Scientist: The starting design is an 81-residue minibinder against a DUF1573 domain-containing protein from Rikenellaceae.

Target sequence: MIRATLRLFILLGLLAFGTHSTQAEPPKGADIELSTSVIDLGEISQDDGKQMVRLTYTNTGDIPLVVTEVRTSCSCMSVEYERGKVLPNERSTINITLNPAKAPKGQYIRVMQIYSTATSGVKRVTVKAQIE

Starting binder: DNHFLKTPFMLMLSRMMKKQAEENDEELKKLFDELDAAEERLEKSKSKKEKKEIEKEIKDLKIDISITRMQIIFLWLNIPN

Computed backbone of the complex, before any changes:
Amino acid sequence: MIRATLRLFILLGLLAFGTHSTQAEPPKGADIELSTSVIDLGEISQDDGKQMVRLTYTNTGDIPLVVTEVRTSCSCMSVEYERGKVLPNERSTINITLNPAKAPKGQYIRVMQIYSTATSGVKRVTVKAQIE
Amino acid sequence: DNHFLKTPFMLMLSRMMKKQAEENDEELKKLFDELDAAEERLEKSKSKKEKKEIEKEIKDLKIDISITRMQIIFLWLNIPN
């Protein structure tokens, strides 16, 4: 009775290990989810000084994500982000600085492009303001 | 036994890879500046011969950008967190 029970536990253990080892699926790849796709600064004056905004993103994939560059459409906007890889389900930030003194008065709309290893490709973020 | 794996060699290698990745970041910024300048020159060009030369320059810059991007990805993926 004890010997039969021990053999049963060994067999169940081997099956459990075997099934777990064979259940691996191919990686879905890295992917990126932004906290927002539109940043609306509202009304600001050319004299208000630099406007700083923090954009959060998450790696929603199952392999590490690398943000390689962030392009802006003018020198009025600069971007900083932490270099390195972002592991699955981890978050990081992109810090955006708008200098309204370098922006034309009126309706301000610019697209920021976020390049990464994400399988979904380039992410676009619209930055809006009314510059007085 | 040695869970740290913090040999002087591995620490030096990690620092060298981070430095190389940062240098490639700066090179990528430079390449995009050159691309933007070349695209502006193409728009202002009036000569068919000159346009062809600028278009080749743009193609070469895009290749260099792609290679530099791949190097950045490789370096960061292989640097331990």

How does it sit on the target?

Colleague: Two helices and a tail lie against the target's strands and loops. On the first helix, D25 and D36 form salt bridges with target R83 and R71, respectively, while L28 and F32 rest against target E69. On the second, R69 pairs with target E69, and I73, W76 and L77 cover a patch including target P64, V66 and T68. The tail reaches target K85. These structures and all the effects we discuss come from computation, not from experiments.

Scientist: What does D25S/D36W/I73Q/W76Q do in the first trial?

Colleague: Computed binding goes down sharply, and no reliable pose emerges. The substitutions remove the binder's charge partners for target R83 and R71 and make two hydrophobic packing residues polar. Any of these could contribute.

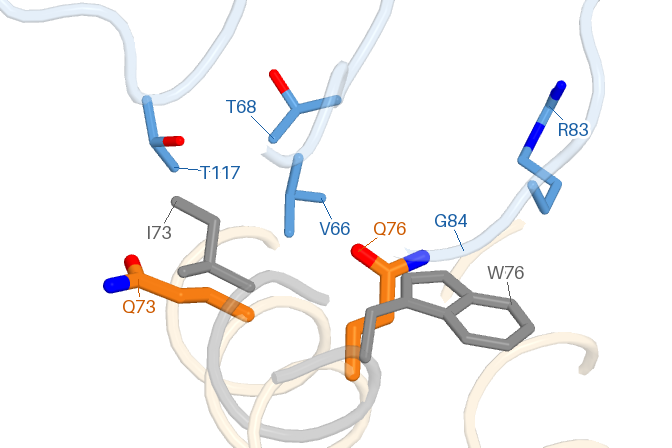
W76Q and I73Q on the earlier pose near target V66, T68 and R83, with old side chains gray, new ones orange and target residues blue. The close-ups each come from a single predicted structure, whose polar contacts are dashed; only those that persist from model to model count as bonds in the text.

Scientist: What about T7S/D25E/M70E/W76Y?

Colleague: Predicted affinity decreases relative to the start. Binder E25 still pairs with target R83, binder Y76 keeps the tryptophan's partners, and positions 7 and 70 make no lasting contact. However, the binder shifts, and its L28 and R69 lose their hold on target E69, which may explain the decline.

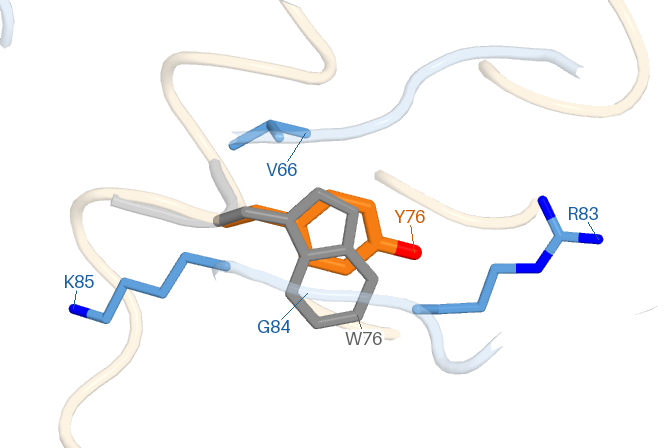
W76Y near target V66, R83 and G84, with the old binder laid onto the new pose.

Scientist: And D25P/F32M/L77I/N81L?

Colleague: This is expected to be a much weaker binder. Its placement is uncertain, but proline cannot keep the salt bridge to target R83 and may distort the first helix. F32M also removes the ring that lies against target E69 and R71.

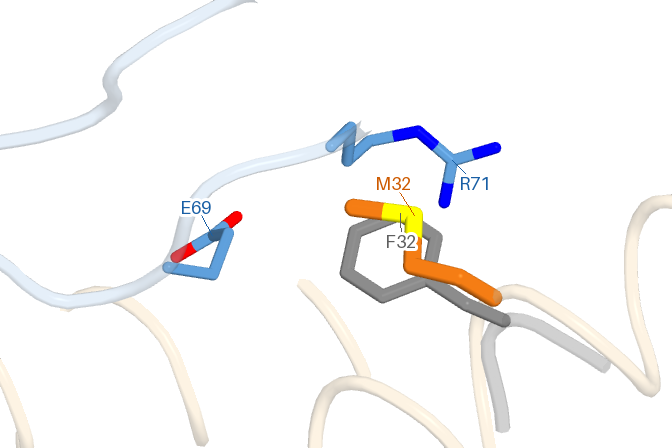
F32M on the earlier pose, beside target E69 and R71.

Scientist: How does D25L/L28F/K29E/N81Q fare?

Colleague: Predicted affinity decreases greatly, with no dependable pose. Leucine offers target R83 no polar partner, and the larger binder F28 or acidic E29 might sit badly near target E69. Their effects cannot be separated.

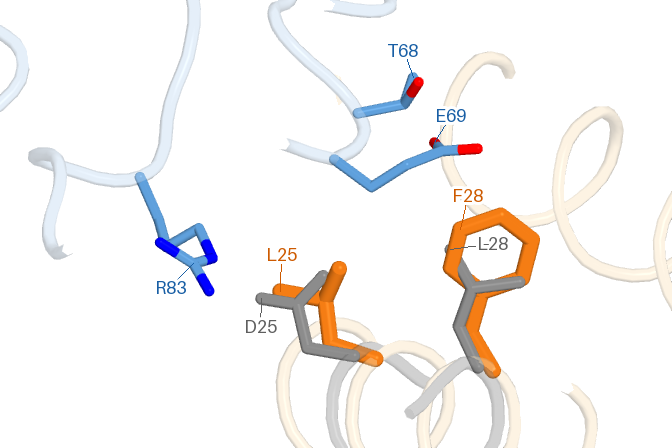
L28F and D25L on the earlier pose, near target T68, E69 and R83.

Scientist: What happens with D25E/K29N/L77G?

Colleague: Computed binding goes far down, and the binder has no clear placement. Glycine removes the side chain covering target P64 and V66 and tends to loosen helices. That is a plausible cause, though the other substitutions may share the blame.

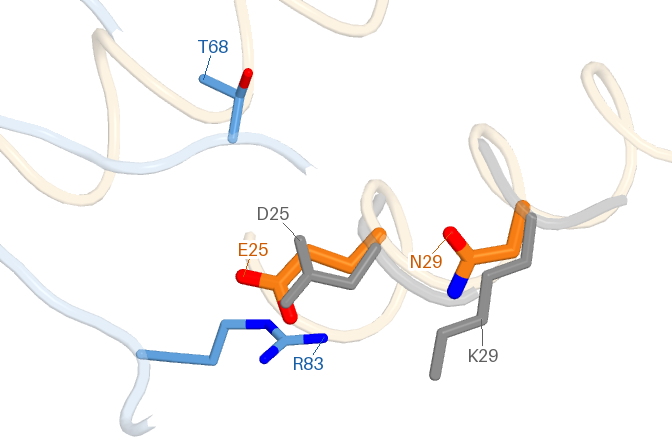
D25E and K29N on the earlier pose, with target T68 and R83.

Scientist: What does Q20E do alone?

Colleague: Predicted affinity is essentially unchanged. Neither side chain steadily touches the target from this spot on the first helix, so the added charge seems to matter little.

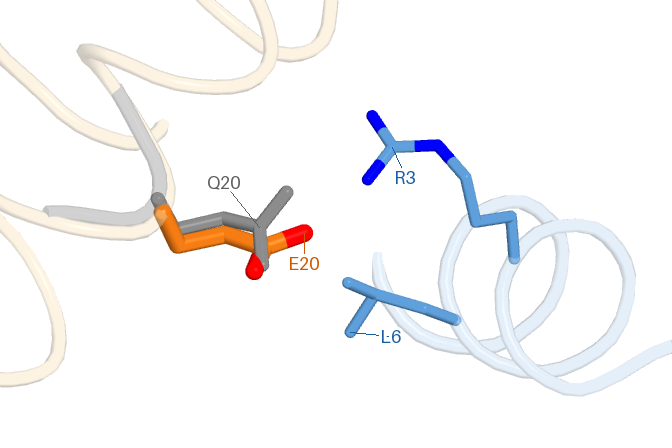
Q20E with target R3 and L6, the old binder laid onto the new pose.

Scientist: And L77I alone?

Colleague: Computed binding stays about level. Isoleucine loses the contact with target P64 but keeps the packing against V66 and the backbone hydrogen bond to K85. This suggests that L77I by itself does not account for the drop in the proline variant.

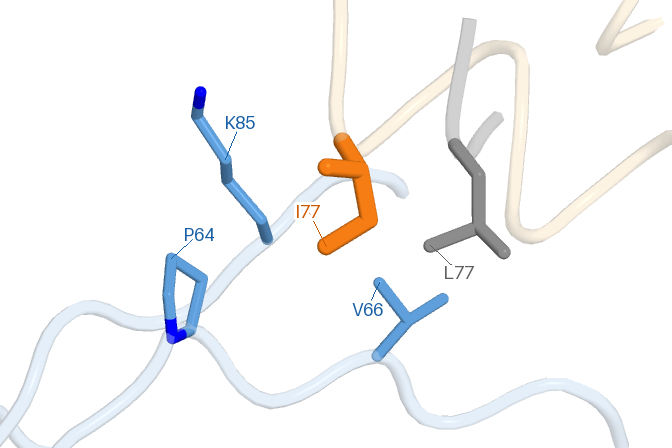
L77I beside target P64, V66 and K85.

Scientist: What comes of F32S/D36W/R69K/W76N?

Colleague: A much weaker binder is expected. Binder S32 only grazes target E69 and R71, and binder W36 loses the salt bridge to R71. Binder K69 keeps its charge pairing but leaves target T68, while binder N76 gains a hydrogen bond to target G84 but leaves R83. The pose shifts, and the combined loss of packing and a salt bridge probably outweighs that new bond.

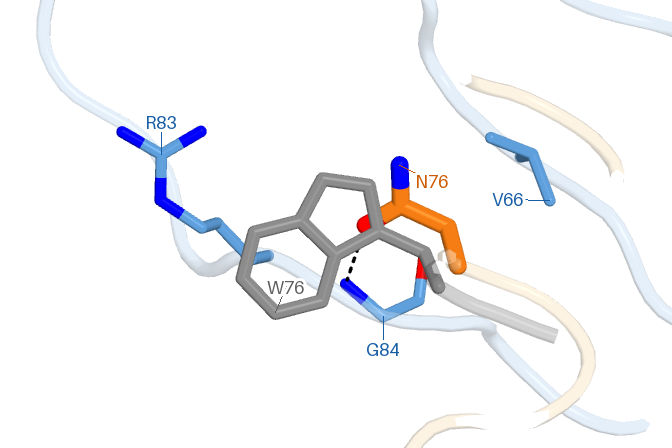
W76N near target V66, R83 and G84, with the old binder laid onto the new pose.

Scientist: How about L77F?

Colleague: Predicted affinity decreases steeply. Like leucine, phenylalanine touches target P64 and V66 and keeps the backbone bond to K85, so the contacts don't explain it. The rigid ring may simply fit less well. The starting design is still the current lead.

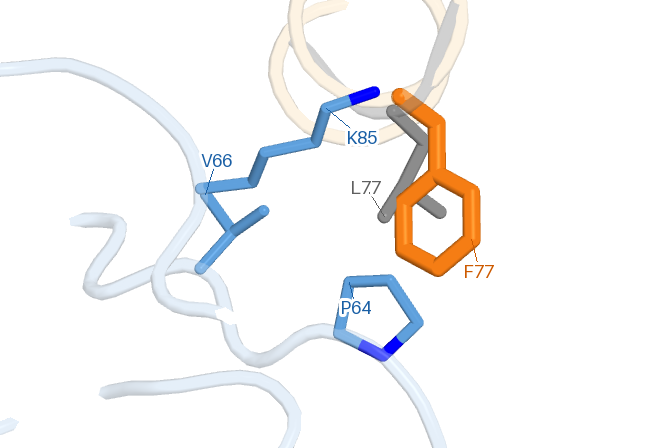
L77F beside target P64, V66 and K85.

Scientist: What does D25Q do?

Colleague: Computed binding goes up, making this the current lead. Glutamine gives up the salt bridge but lies against target R83 and hydrogen-bonds to the backbone of target V67 and T68. It is longer than aspartate and can donate hydrogen bonds, which probably suits that backbone. As the pose shifts, binder E26 takes over the pairing with target R83, and binder E22 packs against it too. The gain comes despite losing binder R69's salt bridge and L77's backbone bond.

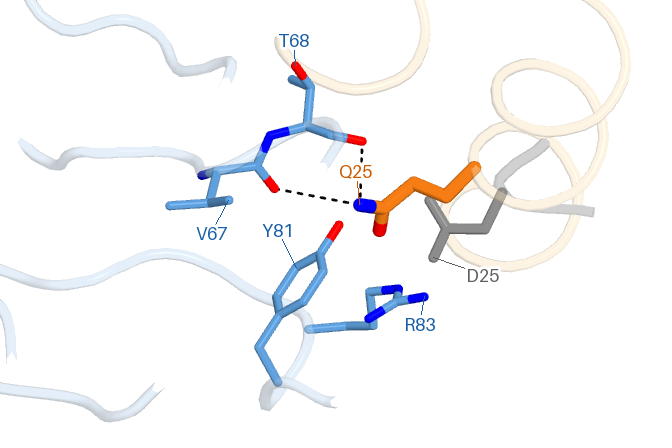
D25Q among target V67, T68, Y81 and R83.

Scientist: With Q25 carried forward, what about F74S/W76Y/L77M?

Colleague: Predicted affinity increases, and all three join the current lead. Binder Y76 covers target V66, R83 and G84 as tryptophan does, and binder M77 keeps target P64 but leaves V66. Position 74 has no stable contact either way. Elsewhere, binder K18 meets target R83, and binder Q25 and N81 gain hydrogen bonds to target R83 and K85, respectively. The benefit may lie in those adjustments, but no single substitution can take the credit.

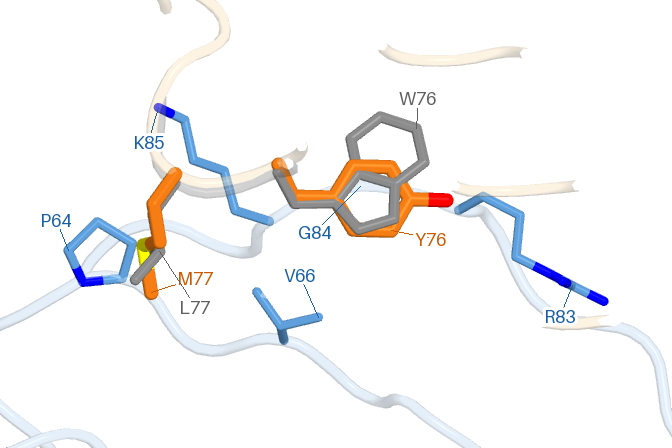
W76Y and L77M with target P64, V66, R83, G84 and K85.

Scientist: How does D36E do on that design?

Colleague: Computed binding goes down heavily, leaving no trustworthy pose. Binder D36 pairs with target R71, and glutamate keeps the charge while adding just one methylene. The site therefore seems to depend on reach and geometry as well as charge.

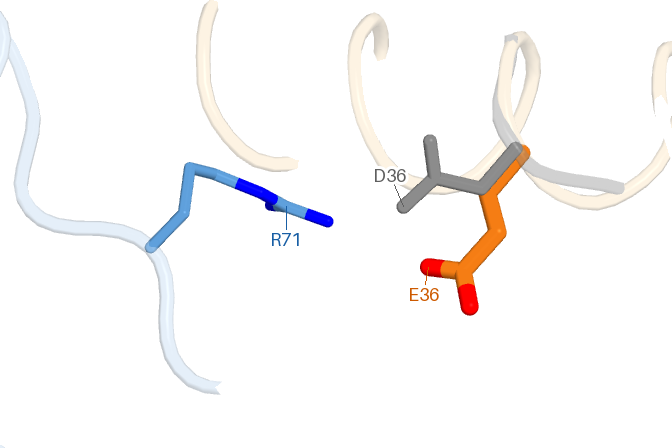
D36E on the earlier pose, beside target R71.

Scientist: And Q20E/K56E/S66E?

Colleague: It is expected to bind about as well as the current lead, and it is not kept. None of these helix positions holds a target contact before or after, so extra negative charge there appears to be neutral.

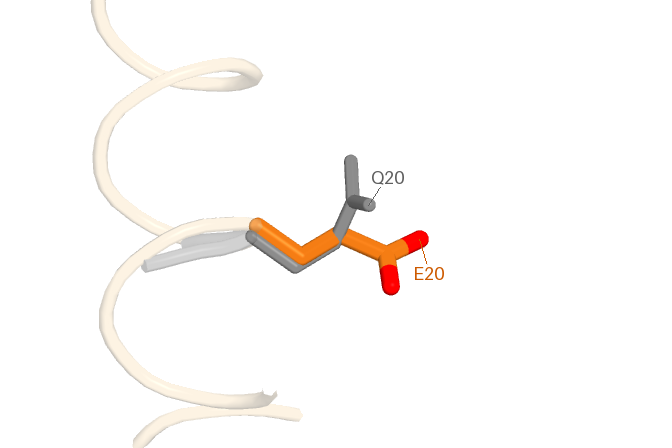
Q20E, with no target residue close enough to be drawn.

Scientist: What is the effect of D33E/Y76R/I79V?

Colleague: Predicted affinity decreases by a wide margin. In the current lead, binder D33 forms a salt bridge with target R71, which glutamate loses. Binder R76 bonds to the backbone of target R83 but brings two positive charges together, while binder V79 keeps the backbone bond to target K85. The pose moves, and binder Q25 lets go of target V67. The lost pairing and the repulsion are both likely contributors.

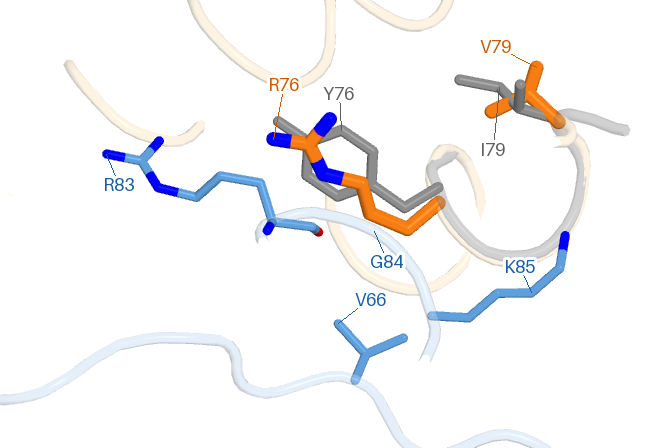
Y76R and I79V near target V66, R83 and K85, with the old binder laid onto the new pose.

Scientist: What about Q20E/K29S/I79D/N81Q?

Colleague: This is expected to be a stronger binder, and it becomes the current lead. Where binder K29 only rests against target E69, serine hydrogen-bonds to it and adds a backbone hydrogen bond with target R71. A small polar residue may allow a closer approach to that strand, though this trial does not isolate it. Binder D79 retains the backbone bond to target K85, binder Q81 loses the asparagine's hydrogen bond there, and binder E20 has no steady partner.

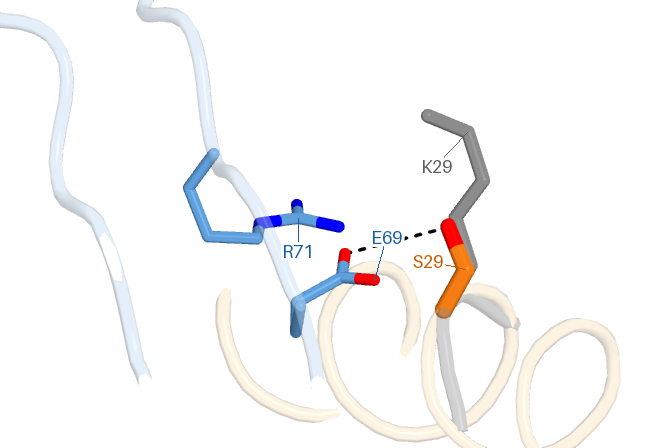
K29S beside target E69 and R71.

Scientist: From there, how does D33R/M77I/D79Q fare?

Colleague: Computed binding goes down. D33R removes a salt bridge to target R71, and binder S29 loses its backbone bond to that residue. Binder I77 gains contacts with target V66 and K85, but binder Q79 now only brushes K85. The losses apparently outweigh the added packing.

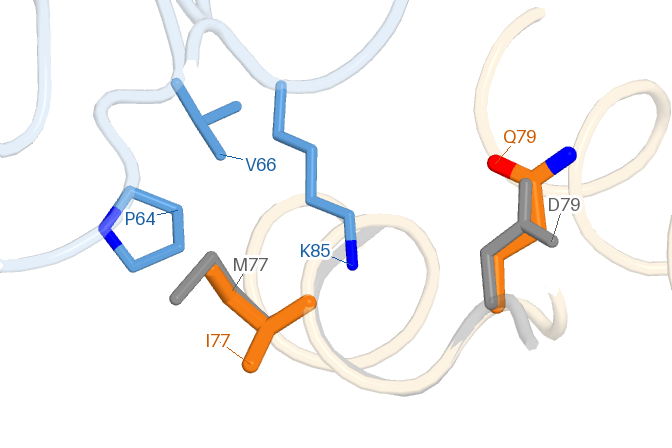
M77I and D79Q near target P64, V66 and K85, with the old binder laid onto the new pose.

Scientist: And E22Q/S29A/R69Q?

Colleague: Predicted affinity decreases sharply against the current lead. Target R83 loses its packing with binder position 22 and its hydrogen bond with binder Q25. Alanine lacks the hydroxyl for bonding to target E69, and binder Q69 fails to keep the arginine's bond to the backbone of target S116. The drop probably reflects several polar contacts going at once.

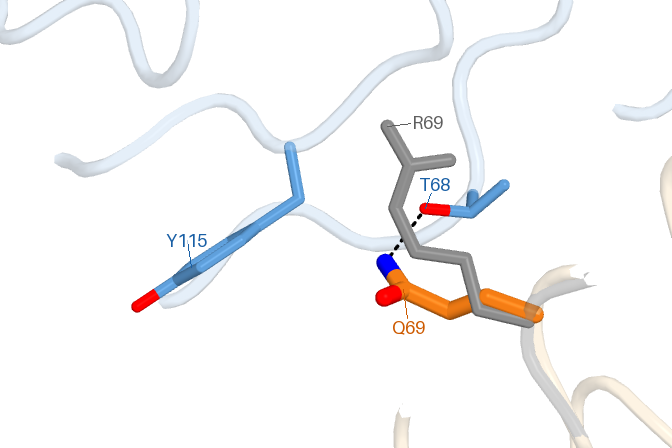
R69Q near target T68 and Y115, with the old binder laid onto the new pose.

Scientist: Which design is best overall?

Colleague: The one carrying Q20E/D25Q/K29S/F74S/W76Y/L77M/I79D/N81Q. It is expected to be a far stronger binder than the start, and its interface is modelled with confidence.

Final binder: DNHFLKTPFMLMLSRMMKKEAEENQEELSKLFDELDAAEERLEKSKSKKEKKEIEKEIKDLKIDISITRMQIISLYMNDPQ

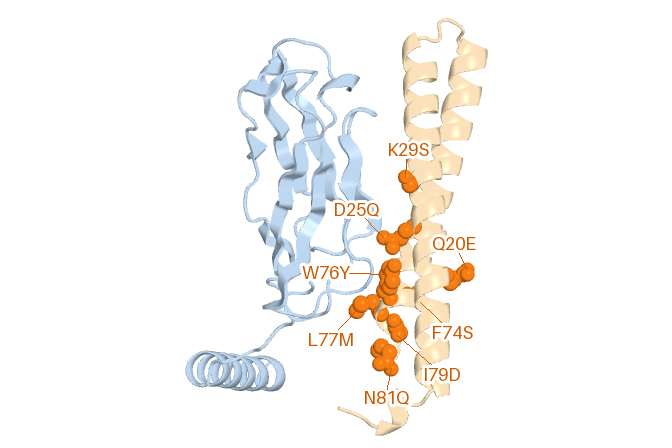
The final complex, with the target pale blue, the binder pale orange and side chains that differ from the start as orange spheres.

Scientist: So what does this target want from a binder?

Colleague: On the binder's first helix, the predictions favor well-placed polar groups. Glutamine at 25, the only gain traced to a single substitution, bonds to target V67, T68, Y81 and R83. Serine at 29 engages target E69, and aspartates at 33 and 36 pair with target R71. Binder E22, L28 and the aromatic F32 supply packing around them.

On the second helix, the favored design has arginine at 69 reaching the backbone of target S116, isoleucine at 73 against target T117, and an aromatic ring at 76 over target V66, R83 and G84. Position 77 appears to suit a medium-sized, nonaromatic hydrophobic residue. The tail holds target K85 through a backbone bond at 79, which several side chains preserve.

The predictions argue most directly against lengthening binder D36 to glutamate or placing phenylalanine at 77. Combined substitutions also caution against replacing binder D33, S29 or F32, putting positive charge at 76 beside target R83, and introducing proline or glycine at helical contact positions. Adding acidic residues away from the interface brings no predicted gain by itself.